Scientist: The target is the flagellar motor switch protein FliG C-terminal domain-containing protein from Undibacterium: MTEIVIDTGAKPVQDTSNLIDIGPFFDRFGAAKMAVLMSTDPVVQAILRDVQVRKWIDLSRQDVADSLTYITTKVPALTPEIVANVIHLPVEESENMALKKLYFS

The starting nanobody, numbered sequentially along its chain, is: QVQLQESGGGSVQAGGSLRLSCVASGSDFEIPYMDWYRQAPGKQRELVAGITVFGRPEYGDFVKGRFTISRDNAKNTVYLQMDSLKPEDTAVYYCAASSSFFGRGPPDYWGHGTQVTVSS

Here is the predicted structure of the unmutated complex.
């Protein structure tokens, strides 16, 4: 839903339903998490380091999906099915509680 | 310290083609976003095309299928194939790079630019 047109200078309330905290994001890898973390591929490592400096991950973004897809090509344990679950499973309250409290309260 | 060097600019007649190249040096890793911008005299710099390290392209609306961006990650090089050139494509074309995997943001690095001139 878009708040259309009333240019009062007010911003719409930001939808946090696709935002996930960093720890829970990594936990969504499940059994593949250690294999991903231990990858020797330099691009995988750079992606993971950039994730770790973010305040949250927006699971709706294409660049998140592209990064995860790349990791599947280097880390066989991270399957396309696991990636689909990482991206598309609804974010649980326990998975975004910190970012909601810190930035959206 | 990333340095970007463009090449391939020049003069062509309307309807012609040019291929621009940009080589990135000084990077220890593959650059997440490599882009082409252009600036015509008296106009603001505008995005022409961009491509991620994963090969996903993005184009400015004015391109309308006439340009194709590609990259060779092993060479840290991005290319812009420009076909069906029009006089309004006359501009300085700048290579640009961003070091973030998540969100392009403003480019962190810029090349010196290469002139493209399209005669009617």
């Amino acid at each position: 839903m878009t708040e259309i047109v009333i240019d009062t200078g007010a911003k719409p309330v930001q939808d946090t339903s696709n935002l996930i905290d960093i720890g829970p994001f990594f936990d969504r890898f499940g059994a593949a998490k250690m294999a991903v973390l231990m990858s020797t591929d330099p691009v995988v490592q750079a992606i993971l380091r950039d994730v770790q400096v973010r305040k949250w991950i927006d699971l709706s973004r294409q660049d998140v999906a592209d990064s995860l897809t790349y990791i599947t090509t280097k880390v066989p344990a991270l399957t396309p099915e696991i990636v689909a679950n990482v991206i598309h499973l609804p974010v649980e309250e326990s998975e975004n509680m910190a970012l909601k409290k810190l930035y959206f309260s | 310290q990333v340095q970007l060097q463009e090449s391939g600019g020049g003069s062509v007649q309307a309807g012609g083609s040019l291929r621009l190249s940009c080589v990135a040096s000084g990077s220890d890793f593959e650059i997440p976003y490599m882009d082409w911008y252009r600036q015509a005299p008296g106009k603001q710099r505008e995005l022409v095309a961009g491509i991620t390290v994963f090969g996903r392209p993005e184009y400015g609306d004015f391109v309308k299928g006439r340009f194709t961006i590609s990259r060779d990650n092993a060479k840290n090089t991005v290319y812009l194939q420009m076909d069906s050139l029009k006089p309004e494509d006359t501009a300085v074309y700048y290579c640009a790079a961003s070091s973030s995997f998540f969100g392009r943001g403003p480019p962190d690095y810029w090349g010196h630019g290469t002139q493209v001139t399209v005669s009617s």

Colleague: All structures and effects on binding here are computed predictions, not measurements.

Scientist: Is Gly103Asn, in the binder's CDR3, likely to harm binding?

Colleague: Yes, likely very harmful. Asn103 keeps glycine's backbone hydrogen bond to target Asp63 and adds one to target Arg61, but the pose shifts. Binder Phe102 gains contact with target Ile47, while binder Phe54 loses target Val43 and binder Ser100 loses its hydrogen bond to target Arg54. The added side chain may not fit the original arrangement.

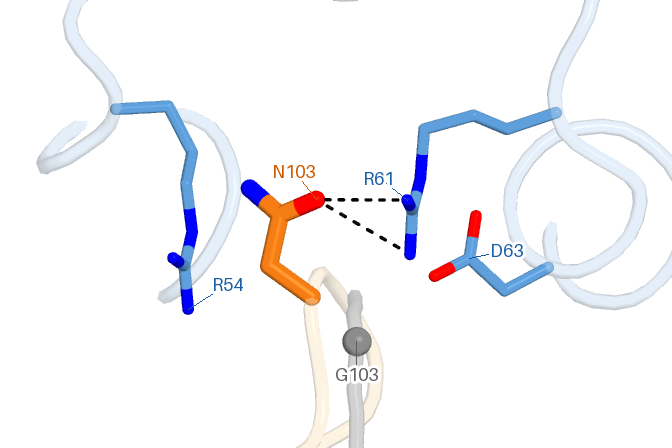
Gly103Asn near target Arg54, Arg61 and Asp63, with the old residue gray, the new one orange and the target blue. Only one of the repeated predictions is pictured each time, with dashes for its possible hydrogen bonds; the text follows the consensus of the predictions, so the two can differ.

Scientist: Does Phe102Glu make the nanobody bind better?

Colleague: No, predicted binding is far worse. This CDR3 phenylalanine nestles among target Asp50, Val51, Arg54, Asp63, Val64 and Ser67. With glutamate, no reliable pose emerges. Replacing a ring beside valines with a negative charge beside aspartates is probably costly.

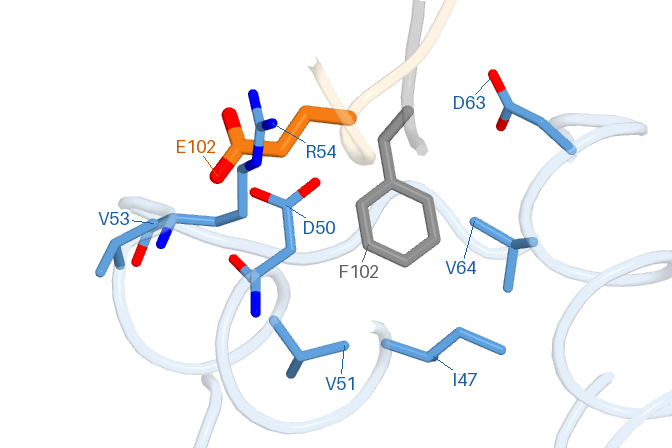
Phe102Glu laid onto the earlier pose, near target Asp50, Val51, Arg54, Asp63 and Val64.

Scientist: Would Arg56Tyr + Phe102Arg give the target a stronger partner than the current lead?

Colleague: No, a much weaker one is predicted, with no dependable placement. Tyrosine cannot replace the salt bridge from CDR2's Arg56 to target Asp66, and Arg56 also lay against target Gln62. Arginine at 102 again puts charge where a nonpolar ring sat. Either substitution could be responsible.

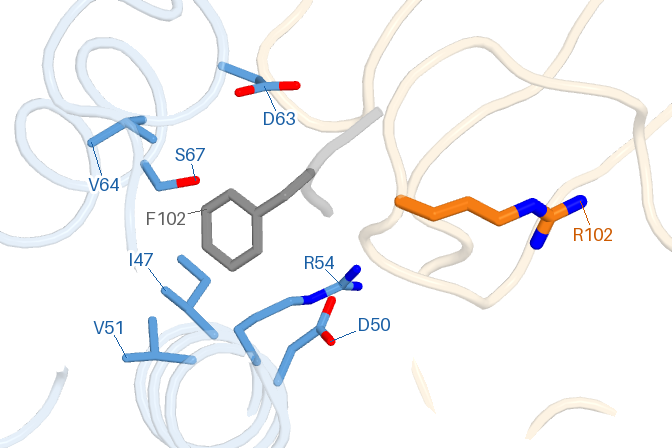
Phe102Arg laid onto the earlier pose, near target Asp50, Val51, Asp63 and Val64.

Scientist: Is Pro32Tyr in CDR1 likely to hurt?

Colleague: Yes, binding is predicted to fall. Neither residue makes steady contact with the target, yet the pose moves. Proline restricts the backbone, so it may help hold the loop in shape.

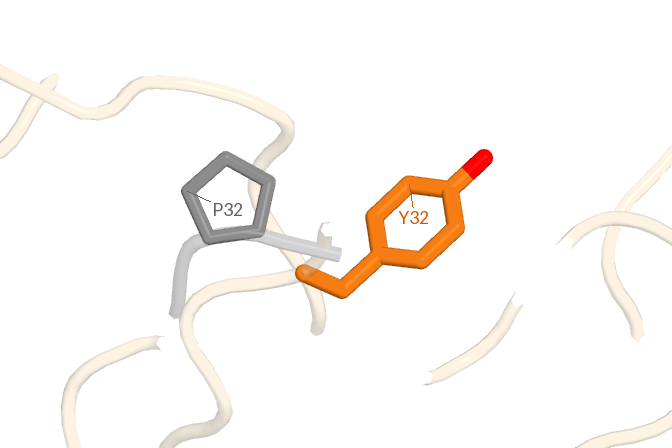
Pro32Tyr, with no target residue close enough to draw.

Scientist: Does Phe101Ser improve binding?

Colleague: No, it is expected to bind far worse, and its position becomes uncertain. CDR3's Phe101 covers target Val43, Ala46, Ile47 and Asp50 along a helix, with a backbone hydrogen bond to Asp50. Serine is presumably too small and polar for that largely hydrophobic patch.

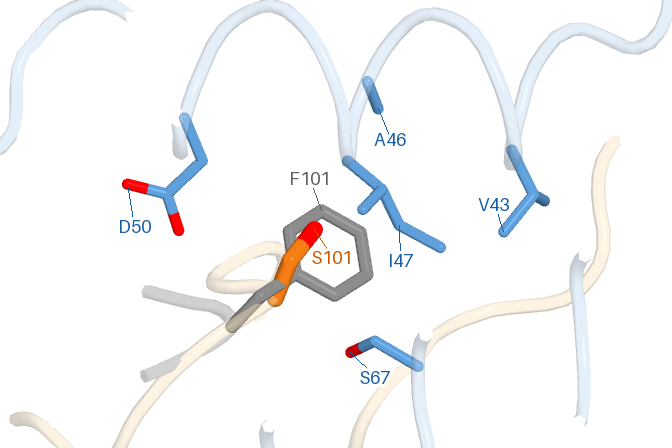
Phe101Ser near target Val43, Ala46, Ile47 and Asp50.

Scientist: Would Val53Ile in CDR2 make a stronger partner?

Colleague: Yes, a stronger one is predicted. Valine had no steady target contact, whereas isoleucine reaches target Val43. Its extra carbon probably extends the hydrophobic contact while keeping the branched shape. This becomes the current lead.

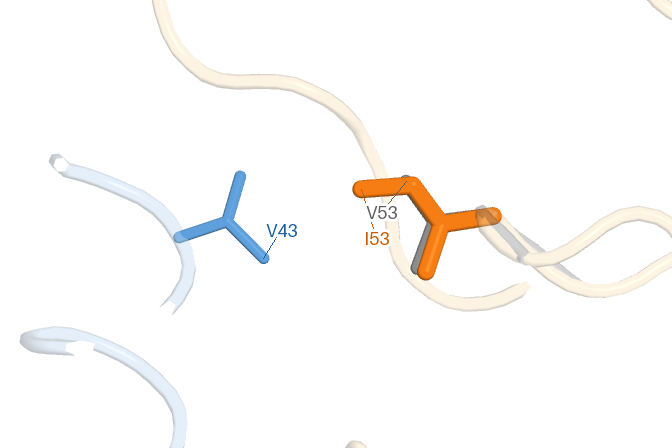
Val53Ile beside target Val43.

Scientist: Is Phe54Leu + Phe102Tyr likely to be harmful?

Colleague: Yes, likely severely, and no trustworthy pose remains. In the lead, CDR2's Phe54 rests against target Val43, Asp66, Ser67 and Tyr70. Leucine lacks its broad, flat face, while tyrosine adds a hydroxyl that the site around binder position 102 may not accommodate. This step cannot separate the two effects.

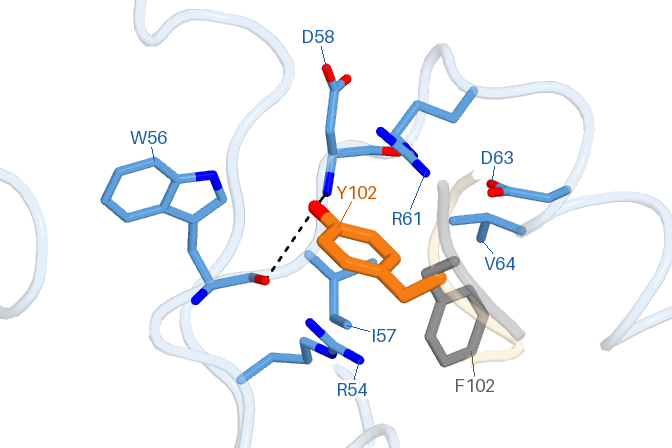
Phe102Tyr near target Arg54, Arg61, Asp63 and Val64.

Scientist: Does Met34Leu in CDR1 help binding?

Colleague: No, predicted binding stays about the same. Both residues are hydrophobic and neither steadily contacts the target, so the exchange probably matters little to the interface. The lead keeps methionine.

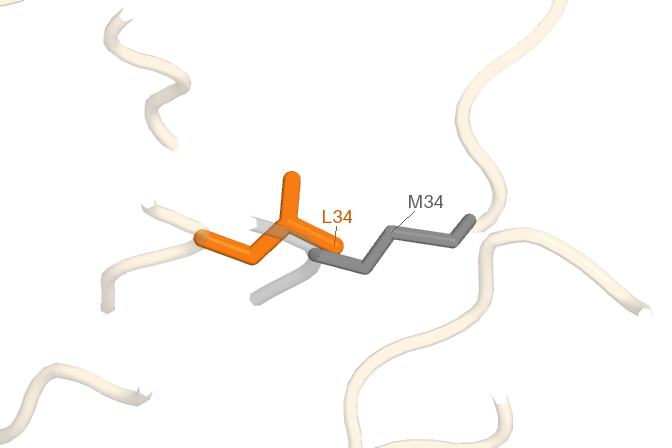
Met34Leu, with no target residue within drawing range.

Scientist: Could you check whether Ile53Pro + Pro106Ala makes a stronger partner?

Colleague: No, a far weaker one is expected, without a settled pose. Proline replaces the isoleucine that reached target Val43 and constrains the CDR2 backbone next to binder Phe54. Pro106 had no steady target contact, but alanine could loosen CDR3. Either loop might be disturbed.

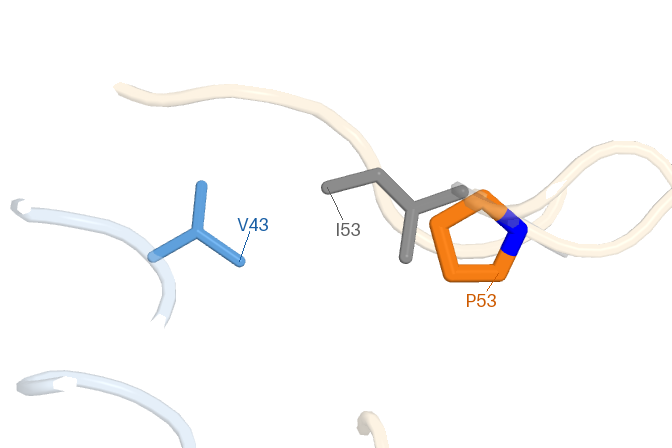
Ile53Pro beside target Val43.

Scientist: Is Phe54Leu + Gly103Leu likely to damage binding?

Colleague: Yes, likely badly, leaving the nanobody's placement unresolved. The ring against target Val43 and Tyr70 is gone, and a bulky side chain replaces the glycine whose backbone bonded to target Asp63. That fits the idea from asparagine that position 103 has little room, though Phe54Leu could also explain the loss.

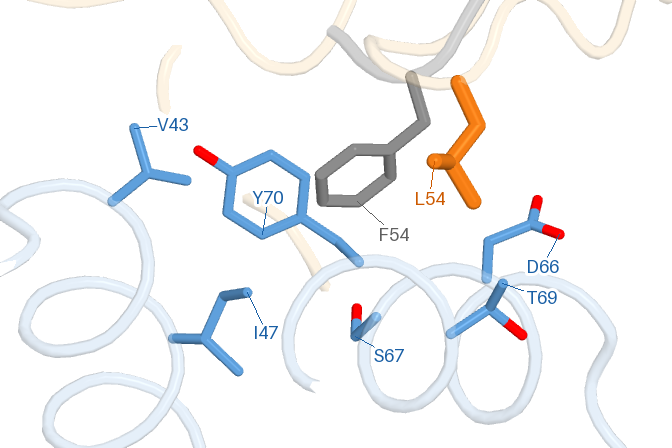
Phe54Leu near target Val43, Ile47, Asp66, Ser67 and Tyr70.

Scientist: Does Phe54Leu + Arg56Lys bind better?

Colleague: No, much worse in the prediction, again with no convincing pose. Lysine keeps the positive charge but is shorter than arginine and may pair less well with target Asp66. Every variant carrying Leu54 has fared poorly, which suggests the ring matters, but each carried another substitution too.

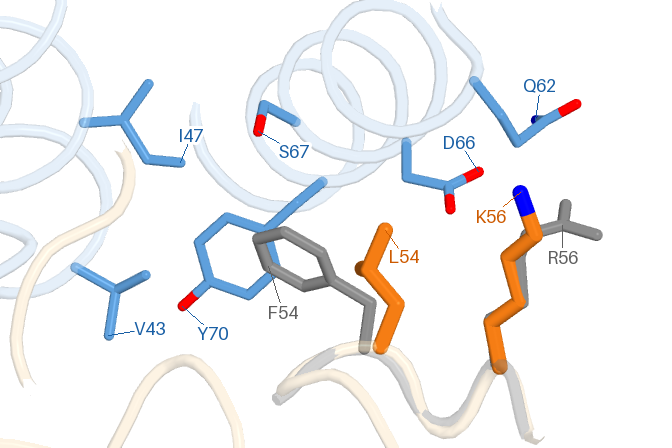
Phe54Leu + Arg56Lys laid onto the earlier pose, near target Val43, Gln62, Asp66 and Tyr70.

Scientist: Would Ser100Thr in CDR3 give the target a stronger partner?

Colleague: No, the predicted partner is far weaker. Serine hydrogen-bonds to target Arg54, while threonine loses that bond and only grazes target Asp50. Despite keeping a hydroxyl, its branched side chain may disturb the loop just before binder Phe101 and Phe102.

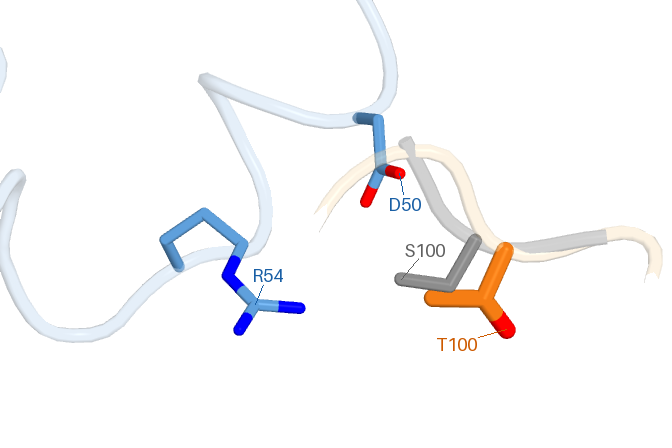
Ser100Thr near target Asp50 and Arg54.

Scientist: Is Glu30Val + Ser99Arg likely to be harmful?

Colleague: No, likely beneficial. In CDR1, Glu30 only skimmed target Val43, whereas valine settles against target Ala46. In CDR3, Ser99 had no steady contact, and arginine lightly brushes target Asp50. Better hydrophobic contact and charge attraction are both plausible, and this step cannot divide the credit. Both substitutions enter the current lead.

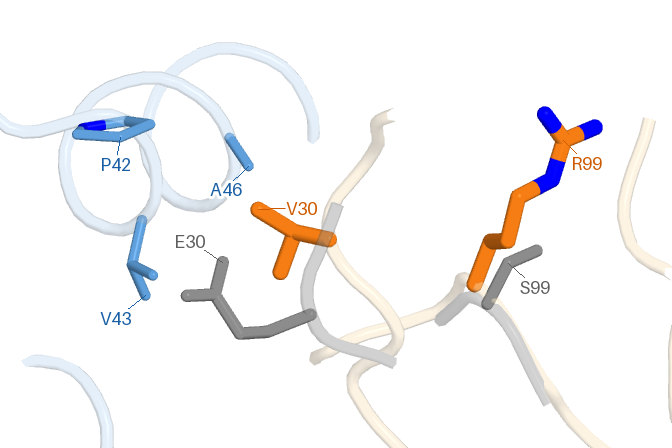
Glu30Val + Ser99Arg, with target Pro42, Val43 and Ala46.

Scientist: Does Met34Leu improve binding in this background?

Colleague: No, it is again predicted to make little difference. Neither side chain engages the target steadily, so methionine stays.

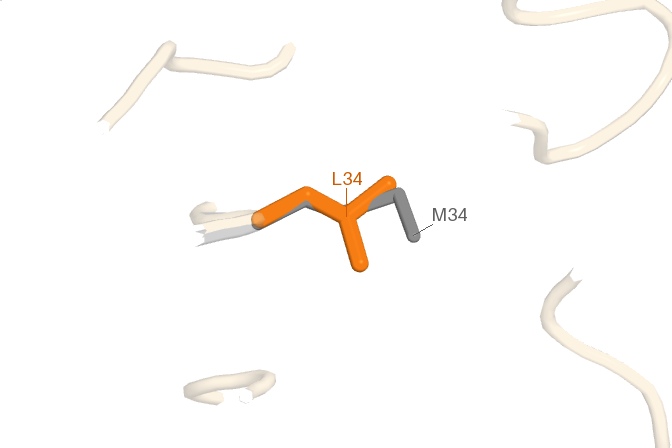
Met34Leu in this background, with no target residue near enough to show.

Scientist: Would Tyr33Arg in CDR1 make a stronger partner?

Colleague: Yes, a stronger one is expected. Tyrosine had marginal contact with target Asp63, and arginine makes no steady contact at all, so contacts do not explain the gain. Longer-range attraction to the target's aspartates is one possibility. Arg33 is carried forward.

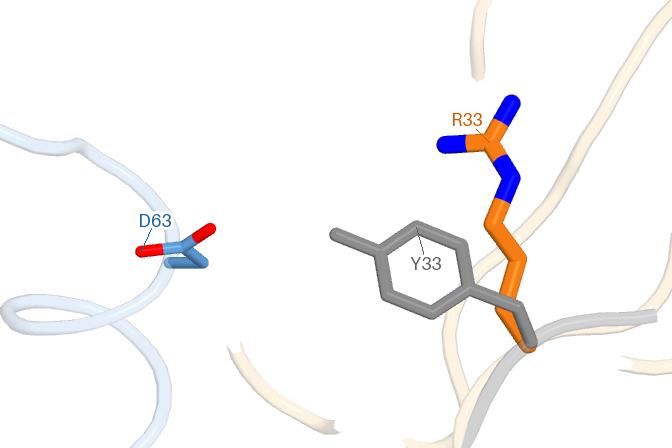
Tyr33Arg near target Asp63.

Scientist: Is Val30Glu likely to hurt binding?

Colleague: Yes, likely harmful. Valine now sits against target Val43 and Ala46, while glutamate only skims Val43. This reversal isolates position 30 and supports valine's contribution, probably because a nonpolar side chain suits that surface. The lead keeps Val30.

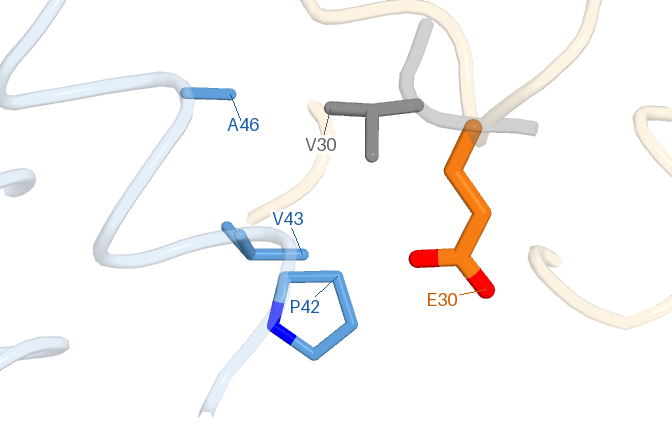
Val30Glu near target Pro42, Val43 and Ala46.

Scientist: Which design comes out best overall?

Colleague: The one carrying Glu30Val + Tyr33Arg + Val53Ile + Ser99Arg, which has a confidently modelled interface and is predicted to bind far better than the start: QVQLQESGGGSVQAGGSLRLSCVASGSDFVIPRMDWYRQAPGKQRELVAGITIFGRPEYGDFVKGRFTISRDNAKNTVYLQMDSLKPEDTAVYYCAASRSFFGRGPPDYWGHGTQVTVSS

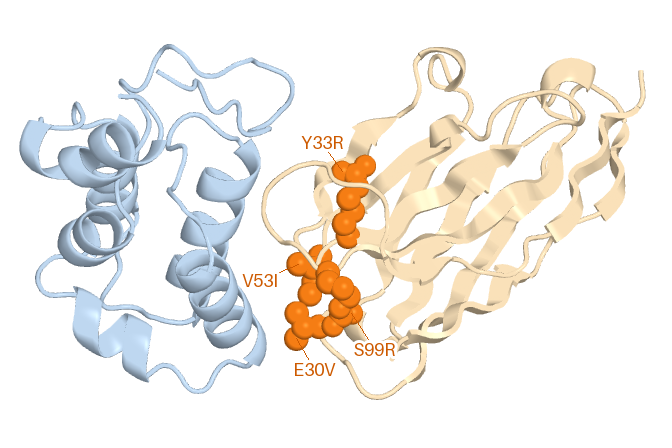
The final complex, with the target pale blue, the binder pale orange and side chains that differ from the start as orange spheres.

Scientist: What does this target want from a binder?

Colleague: The predictions favor aromatic rings against its helices: binder Phe101 over target Val43, Ala46 and Ile47, binder Phe102 by target Val51 and Val64, and binder Phe54 by target Ile47 and Tyr70. Binder Arg56 supplies a salt bridge to target Asp66, and binder Gly103 a backbone hydrogen bond to target Asp63. Phe54 and Arg56 were only changed alongside other substitutions, so their individual importance is less certain.

At the edge, nonpolar residues are favored, with binder Phe29 on target Pro42 and binder Val30 on target Val43 and Ala46. Binder Ile53 and Arg33 each help in the predictions, though neither is among the final model's main contacts, and Arg99's own contribution is unknown.

The predictions argue against charged or small polar replacements for the CDR3 rings, added bulk at binder position 103, glutamate at 30, tyrosine at 32 and threonine at 100. They favor preserving the aromatic core and making changes around it.